Client: The target is a bacterial TfoX N-terminal domain-containing protein: MAYDEGLEVRIEEALAGREVTKKQMFGGLCFLDRGNMLCGIVKDGRLMLRVGKEAYESVLARPQVVKMDFTGKPMTGLVYIEPAGFEEDRDLKAWLELGLAFTGSLPDK

The starting binder is a nanobody: QLQLVESGGGLVQAGGSMRLSCAASRNIDFYITGWHRQAPGKQRELVAKILFLIEEYADSVKGRFTISRDNTKNTVYLQMNSLKVEDTAVYYCAAKDLPTGETYWGQGTQVTVSS

Predicted starting complex, target first:
């Protein structure tokens, strides 16, 4: 198994009743909201979360948030959250709701 | 291991257009992909990158270049319009694996814009 299956269950429970789908990544798992990437579980247990460009700077200022870069340049609107940032289910749900607020603004895919 | 092969470079007159392609050896759905360029005597610079529907461009190419991806062909494209002599460079395709963070590079394709 290339990703944390316990985190998968926690995300599924937090998203219960919503129309999200899962897609296997190499080394991880991605959750899609109406075809739009919402979040993902990556190798070392971090949560990949899509927050969009408007929320990006304020989210980066929060503890346990790490920017995702491409060759030293940030991928704006996309962050990693360290496991300590979602140890509690309420914190995980809050992060997912933040991501859903952004993906809810996107057209169906 | 991911392999990336660029094509489509060559000689073009200023004001012209050119389309670069980057073929990946496997599925790239969960890779950040993009184009860099390196002009003689200069450092390699990011030109454009794409992940899902998120596209970002260097200021010097905004409005002239468009990055796109065809995931069914595992191919990344760079459409370059209104080319200028200063766009002359070797163009490199790059891909970063989201789960592991590893970055892979192609060998590059030369683009030469003549006045």
């Amino acid at each position: 198994m290339a990703y944390d299956e316990g985190l998968e269950v926690r995300i599924e429970e937090a998203l219960a009743g919503r129309e999200v789908t899962k897609k296997q990544m190499f080394g991880g798992l991605c959750f899609l909201d109406r075809g739009n990437m919402l979040c993902g579980i990556v190798k070392d247990g971090r949560l990949m979360l899509r927050v969009g460009k408007e929320a990006y700077e304020s989210v980066l200022a929060r503890p346990q948030v790490v920017k995702m870069d491409f060759t030293g340049k940030p991928m704006t609107g996309l962050v990693y959250i360290e496991p300590a940032g979602f140890e509690e289910d309420r914190d995980l749900k809050a992060w997912l709701e933040l991501g859903l607020a952004f993906t809810g603004s996107l057209p169906d895919k | 291991q991911l392999q990336l092969v660029e094509s489509g470079g060559g000689l073009v007159q200023a004001g012209g257009s050119m389309r670069l392609s980057c073929a990946a050896s496997r599925n790239i759905d969960f890779y950040i992909t993009g184009w860099h360029r390196q002009a003689p005597g200069k450092q390699r610079e990011l030109v454009a990158k794409i992940l899902f529907l998120i596209e970002e461009y260097a200021d010097s190419v905004k409005g002239r270049f468009t990055i796109s991806r065809d995931n069914t062909k595992n191919t990344v494209y760079l459409q370059m319009n209104s080319l200028k002599v200063e766009d002359t460079a070797v163009y490199y395709c790059a891909a970063k694996d989201l789960p592991t963070g590893e970055t892979y590079w192609g060998q590059g394709t030369q683009v030469t814009v003549s006045s």

Where does it sit?

Consultant: On a site made mostly of loops and strands. The target's loops supply Met25, Phe26, Phe70 and Met75, and its strands supply Lys23, Met48 and Arg50. Numbering is sequential along each chain, with no antibody scheme. All structures and outcomes here are computed rather than measured.

Client: Is the Leu98→Gly variant a stronger binder?

Consultant: No, it is predicted to bind about as well, so we keep the starting design. In CDR3, Leu98 rests against the target's Met48 and Met68, and its backbone hydrogen-bonds to target Tyr80. Glycine only grazes the surface, but new contacts from the binder's Phe30 and Phe52 may compensate.

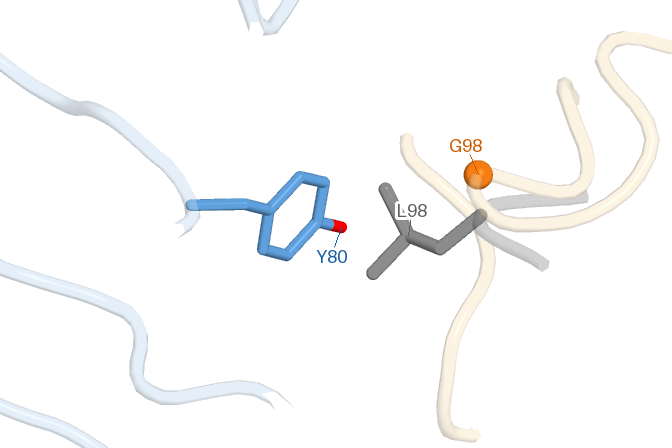
Leu98→Gly near target Tyr80, with the old binder overlaid on the new pose, the old residue gray, the new orange and the target blue. In every panel, a dashed line is a polar contact in that particular model; only those that persist from model to model count as bonds in the text.

Client: How does Pro99→Leu alter recognition of the target?

Consultant: Predicted recognition is essentially unchanged, so proline stays. This CDR3 proline touches the target's Phe26 and Gly27. Leucine spreads further, reaching target Met25, Cys30 and Met48, but the extra hydrophobic contact brings no clear benefit.

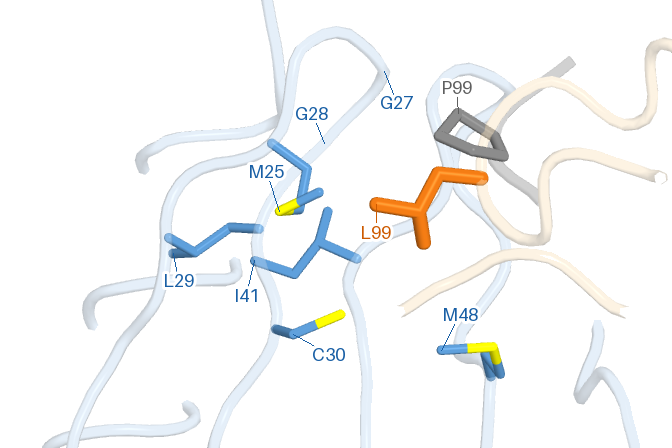
Pro99→Leu with target Met25, Gly27, Cys30 and Met48.

Client: What verdict would you give Lys96→Asp?

Consultant: Unfavourable; predicted binding goes down. Lys96 in CDR3 forms a salt bridge and a hydrogen bond with target Asp69, and lies against target Phe70. The variant has no reliable pose, but a short acidic side chain would probably lose that reach and repel Asp69.

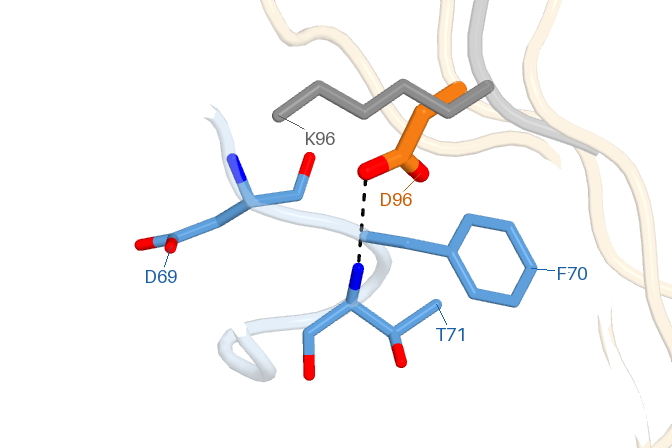
Lys96→Asp with target Asp69, Phe70 and Thr71.

Client: What does Ile32→Thr do to binding?

Consultant: It weakens predicted binding. Ile32 in CDR1 nestles against the target's Met68, Phe70 and Met75. Threonine is smaller and more polar, which plausibly suits that greasy patch less well, although its placement is uncertain.

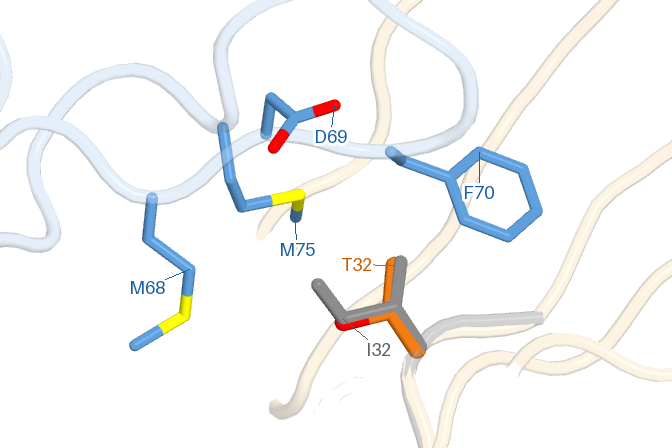
Ile32→Thr overlaid on the earlier design's pose, with target Met68, Phe70 and Met75.

Client: Does Ile32→Gln make a stronger binder?

Consultant: No, it is predicted to be far weaker. Again the pose is uncertain, so I can only infer that a polar amide is a poor replacement for branched hydrocarbon against that patch.

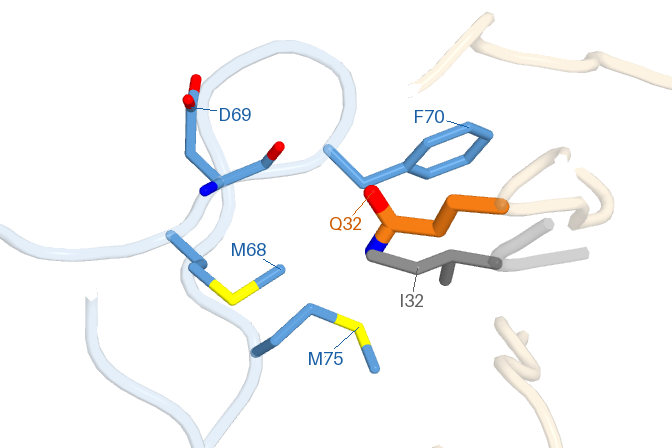
Ile32→Gln with target Met68, Phe70 and Met75.

Client: How does Ala94→Ile affect recognition?

Consultant: Modelled recognition worsens sharply. Ala94, at the base of CDR3, sets its methyl group against target Phe70. Isoleucine may be too bulky for the space, though there is no dependable structure to confirm it.

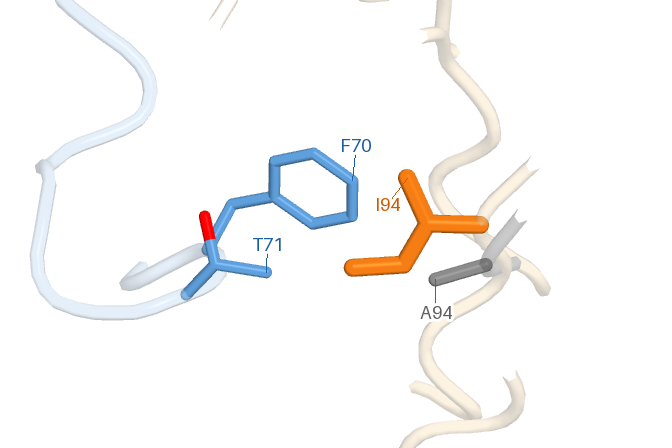
Ala94→Ile with target Phe70 and Thr71.

Client: What is your verdict on Leu53→Asp?

Consultant: Favourable; predicted binding goes up. Leu53 in CDR2 merely brushes the target's Asn36, Arg50 and Lys109. Aspartate forms a salt bridge with that arginine, and its charge probably suits these basic surroundings. This becomes the best design so far, and the basis for comparison.

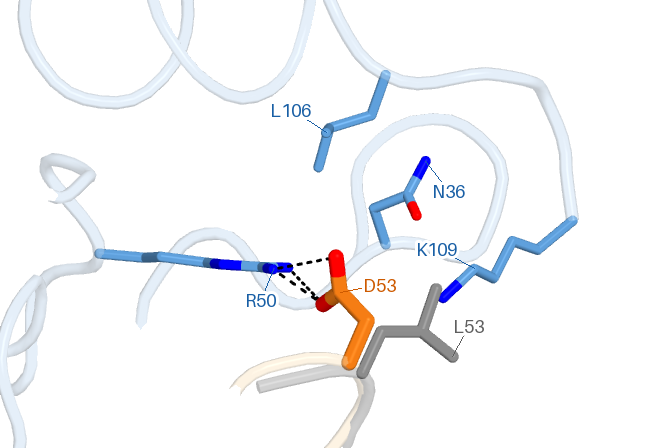
Leu53→Asp with target Asn36, Arg50 and Lys109.

Client: What does Asp97→Trp do to binding?

Consultant: Nothing notable; predicted binding holds steady, and we keep aspartate. Asp97 in CDR3 hardly reaches target Phe26, whereas tryptophan lies against both it and target Met25. The binder's Pro99 loses its own contact with Phe26, so one contact may simply replace another.

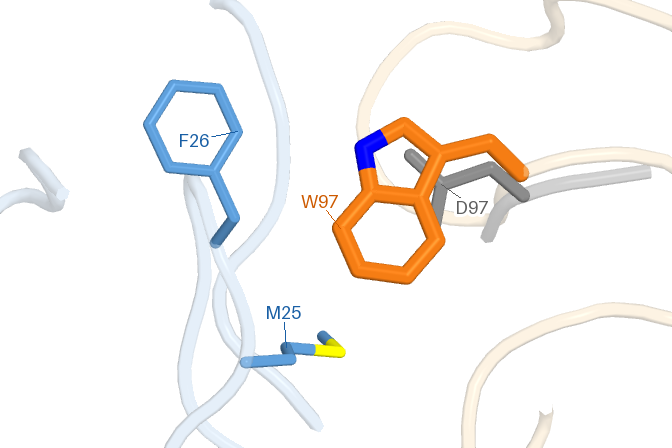
Asp97→Trp with target Met25 and Phe26.

Client: Is the Asp53→Asn design a stronger binder?

Consultant: No, it is expected to be weaker than the best design so far. The salt bridge to target Arg50 becomes a hydrogen bond. Asparagine is similar in size but neutral, which suggests that the charge itself matters.

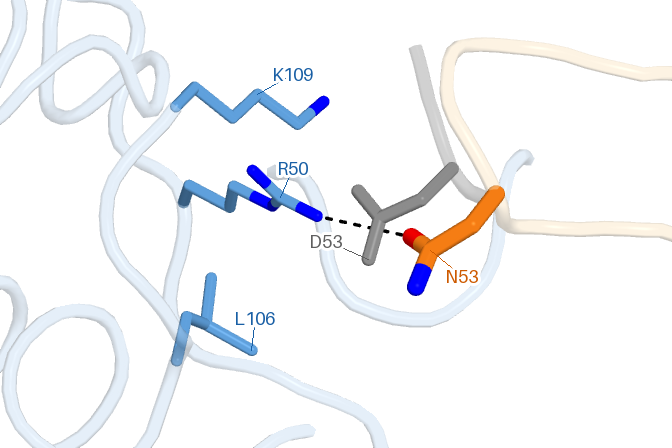
Asp53→Asn with target Arg50, Leu106 and Lys109.

Client: How does Pro99→Glu change recognition?

Consultant: Predicted recognition improves. In the Asp53 design, proline touches target Met25, Phe26 and Gly27 and shares a backbone hydrogen bond with target Lys43. Glutamate instead lies against that lysine, where opposite charges may help. Contacts shift elsewhere too, including the loss of binder Asp29's salt bridge to target Lys23, so the cause may not be purely local. Glu99 joins Asp53 in the best design so far.

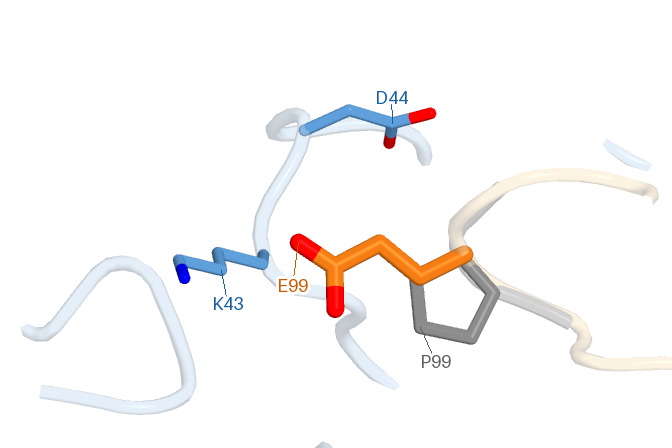
Pro99→Glu with target Lys43 and Asp44, the old binder overlaid on the new pose.

Client: How would you judge Ile54→Pro?

Consultant: Very unfavourable; computed binding drops steeply. Ile54 in CDR2 leans on target Arg50 and Leu78, while proline makes no lasting contact. The binder's Glu56 also loses its hydrogen bond to the backbone of target Thr76. Proline's rigid ring may distort the loop.

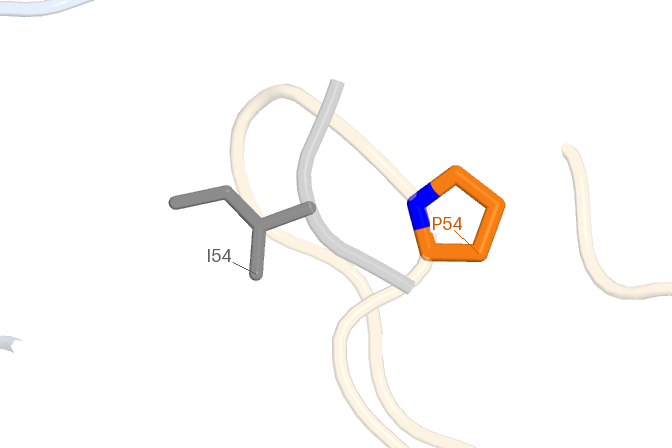
Ile54→Pro, the old binder overlaid on the new pose, with no target residue close enough to draw.

Client: What does Ile54→Leu do?

Consultant: Little; predicted binding stays level, so isoleucine remains. Leucine trades target Arg50 and Leu78 for target Met37. The same Glu56 hydrogen bond disappears here, so that loss alone is unlikely to explain the proline result.

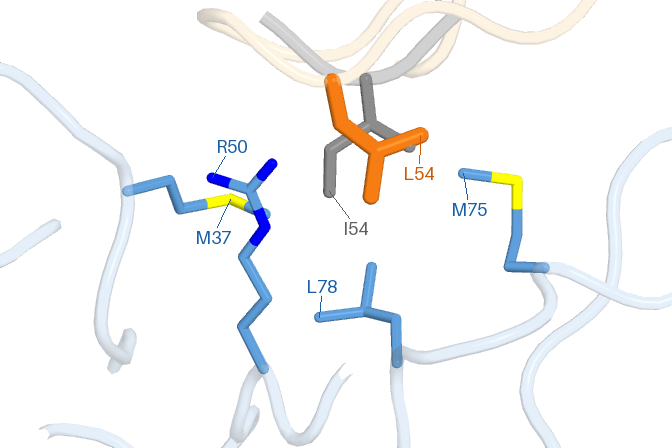
Ile54→Leu with target Met37, Arg50, Met75 and Leu78.

Client: Is the Gly34→Glu variant stronger?

Consultant: No, its predicted binding is far weaker. Gly34 in CDR1 sits just within reach of target Phe70. Glutamate finds no stable partner, and the binder's framework residue His36 loses its contacts with target Phe70 and Thr71, including a hydrogen bond. There is probably no room for a long, charged side chain.

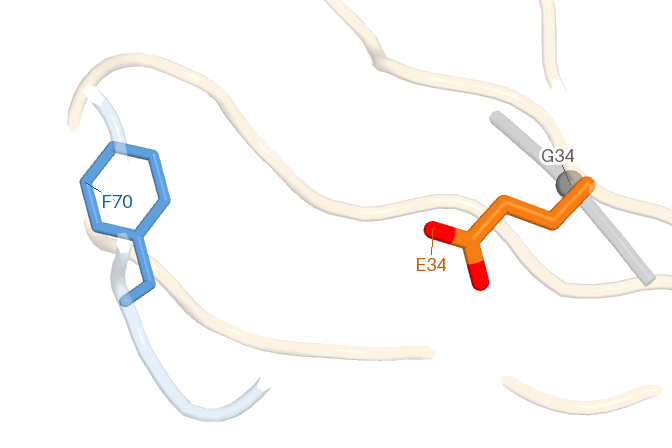
Gly34→Glu with target Phe70.

Client: How does Ile32→Ala alter recognition?

Consultant: Modelled recognition worsens. In the best design so far, isoleucine touches target Phe70 and Met75. Alanine keeps only Phe70, and seems too short to cover the patch.

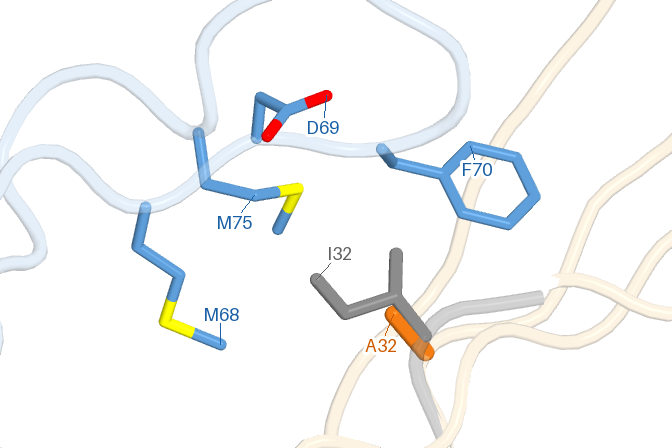
Ile32→Ala with target Met68, Phe70 and Met75.

Client: What verdict does Asp53→Leu get?

Consultant: Strongly unfavourable; predicted binding falls a long way. Aspartate now forms salt bridges with both Arg50 and Lys109 of the target. Restoring leucine removes them and leaves only glancing contact, again pointing to the value of negative charge here.

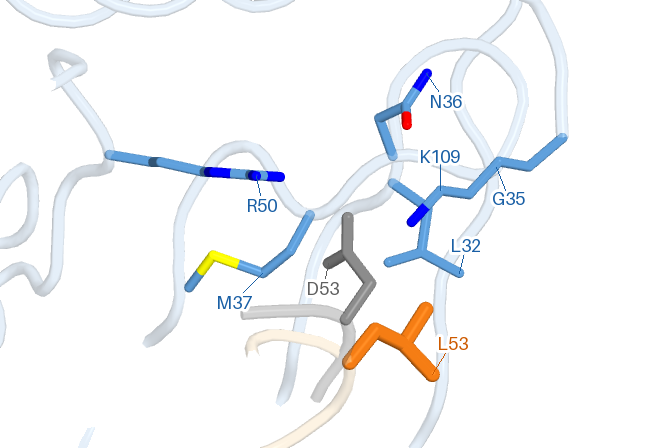
Asp53→Leu with target Leu32, Arg50 and Lys109.

Client: What does Ile32→Leu do to binding?

Consultant: It weakens predicted binding. Leucine keeps target Phe70 and Met75 and adds target Met68, so its own contacts don't explain the result. Its different branching may shift the fit, as the binder's Leu98 loses touch with target Met48.

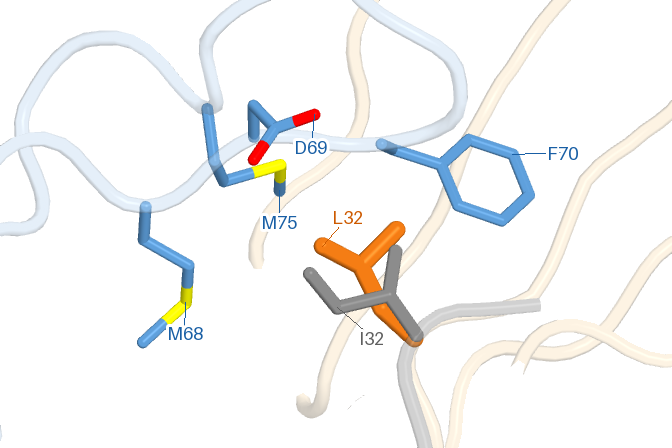
Ile32→Leu with target Met68, Phe70 and Met75.

Client: Is the Phe30→Asp variant a stronger binder?

Consultant: Yes, it is predicted to be stronger, and the mutation is kept. Phe30 in CDR1 covers target Met25, Gly27, Gly28, Val42 and Met48. Aspartate sits against target Met25 and Phe26 and hydrogen-bonds to the latter's backbone, which may secure that loop. Other changes may contribute: binder Ile32 regains target Met68, binder Ile54 reaches target Met75, and binder Glu55 gains a backbone hydrogen bond to target Lys53.

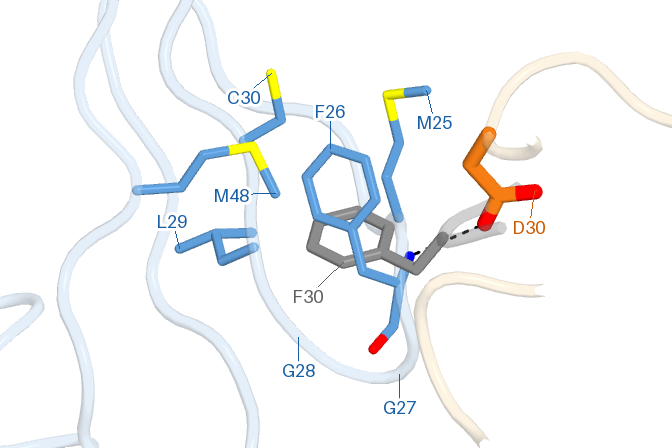
Phe30→Asp with target Met25, Phe26, Gly27 and Met48.

Client: Which design is best overall?

Consultant: The one carrying Phe30→Asp, Leu53→Asp and Pro99→Glu. Its interface is confidently modelled, and it is predicted to bind far better than the start. Its sequence is: QLQLVESGGGLVQAGGSMRLSCAASRNIDDYITGWHRQAPGKQRELVAKILFDIEEYADSVKGRFTISRDNTKNTVYLQMNSLKVEDTAVYYCAAKDLETGETYWGQGTQVTVSS

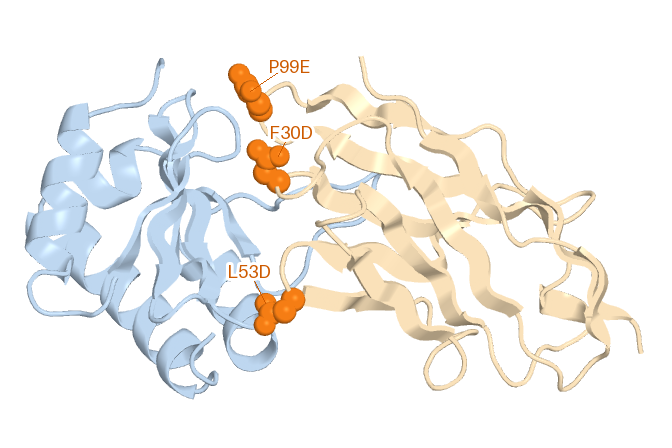
The final complex, with the target pale blue, the binder pale orange and the side chains that differ from the start as orange spheres.

Client: What does this target want from a binder?

Consultant: The predictions favour a close fit around the target's Phe70 and Met75. On the binder, that means isoleucine at 32, small residues at 34 and 94, and lysine at 96 beside target Asp69. The binder's His36, Leu46 and Lys49 also line this patch, though no mutation tests them.

Beyond that core, they favour acidic side chains with specific partners: Asp53 for target Arg50 and Lys109, Asp30 for the backbone of target Phe26, and Glu99 for target Lys43, a salt bridge in the final model. Position 54 accepts isoleucine or leucine, while extra hydrophobic contact at 97 or 99 brings no clear predicted gain.

They argue against bulk at 34 or 94, proline at 54, reversing the charge at 96, removing it at 53, and replacing Ile32, even with something as similar as leucine.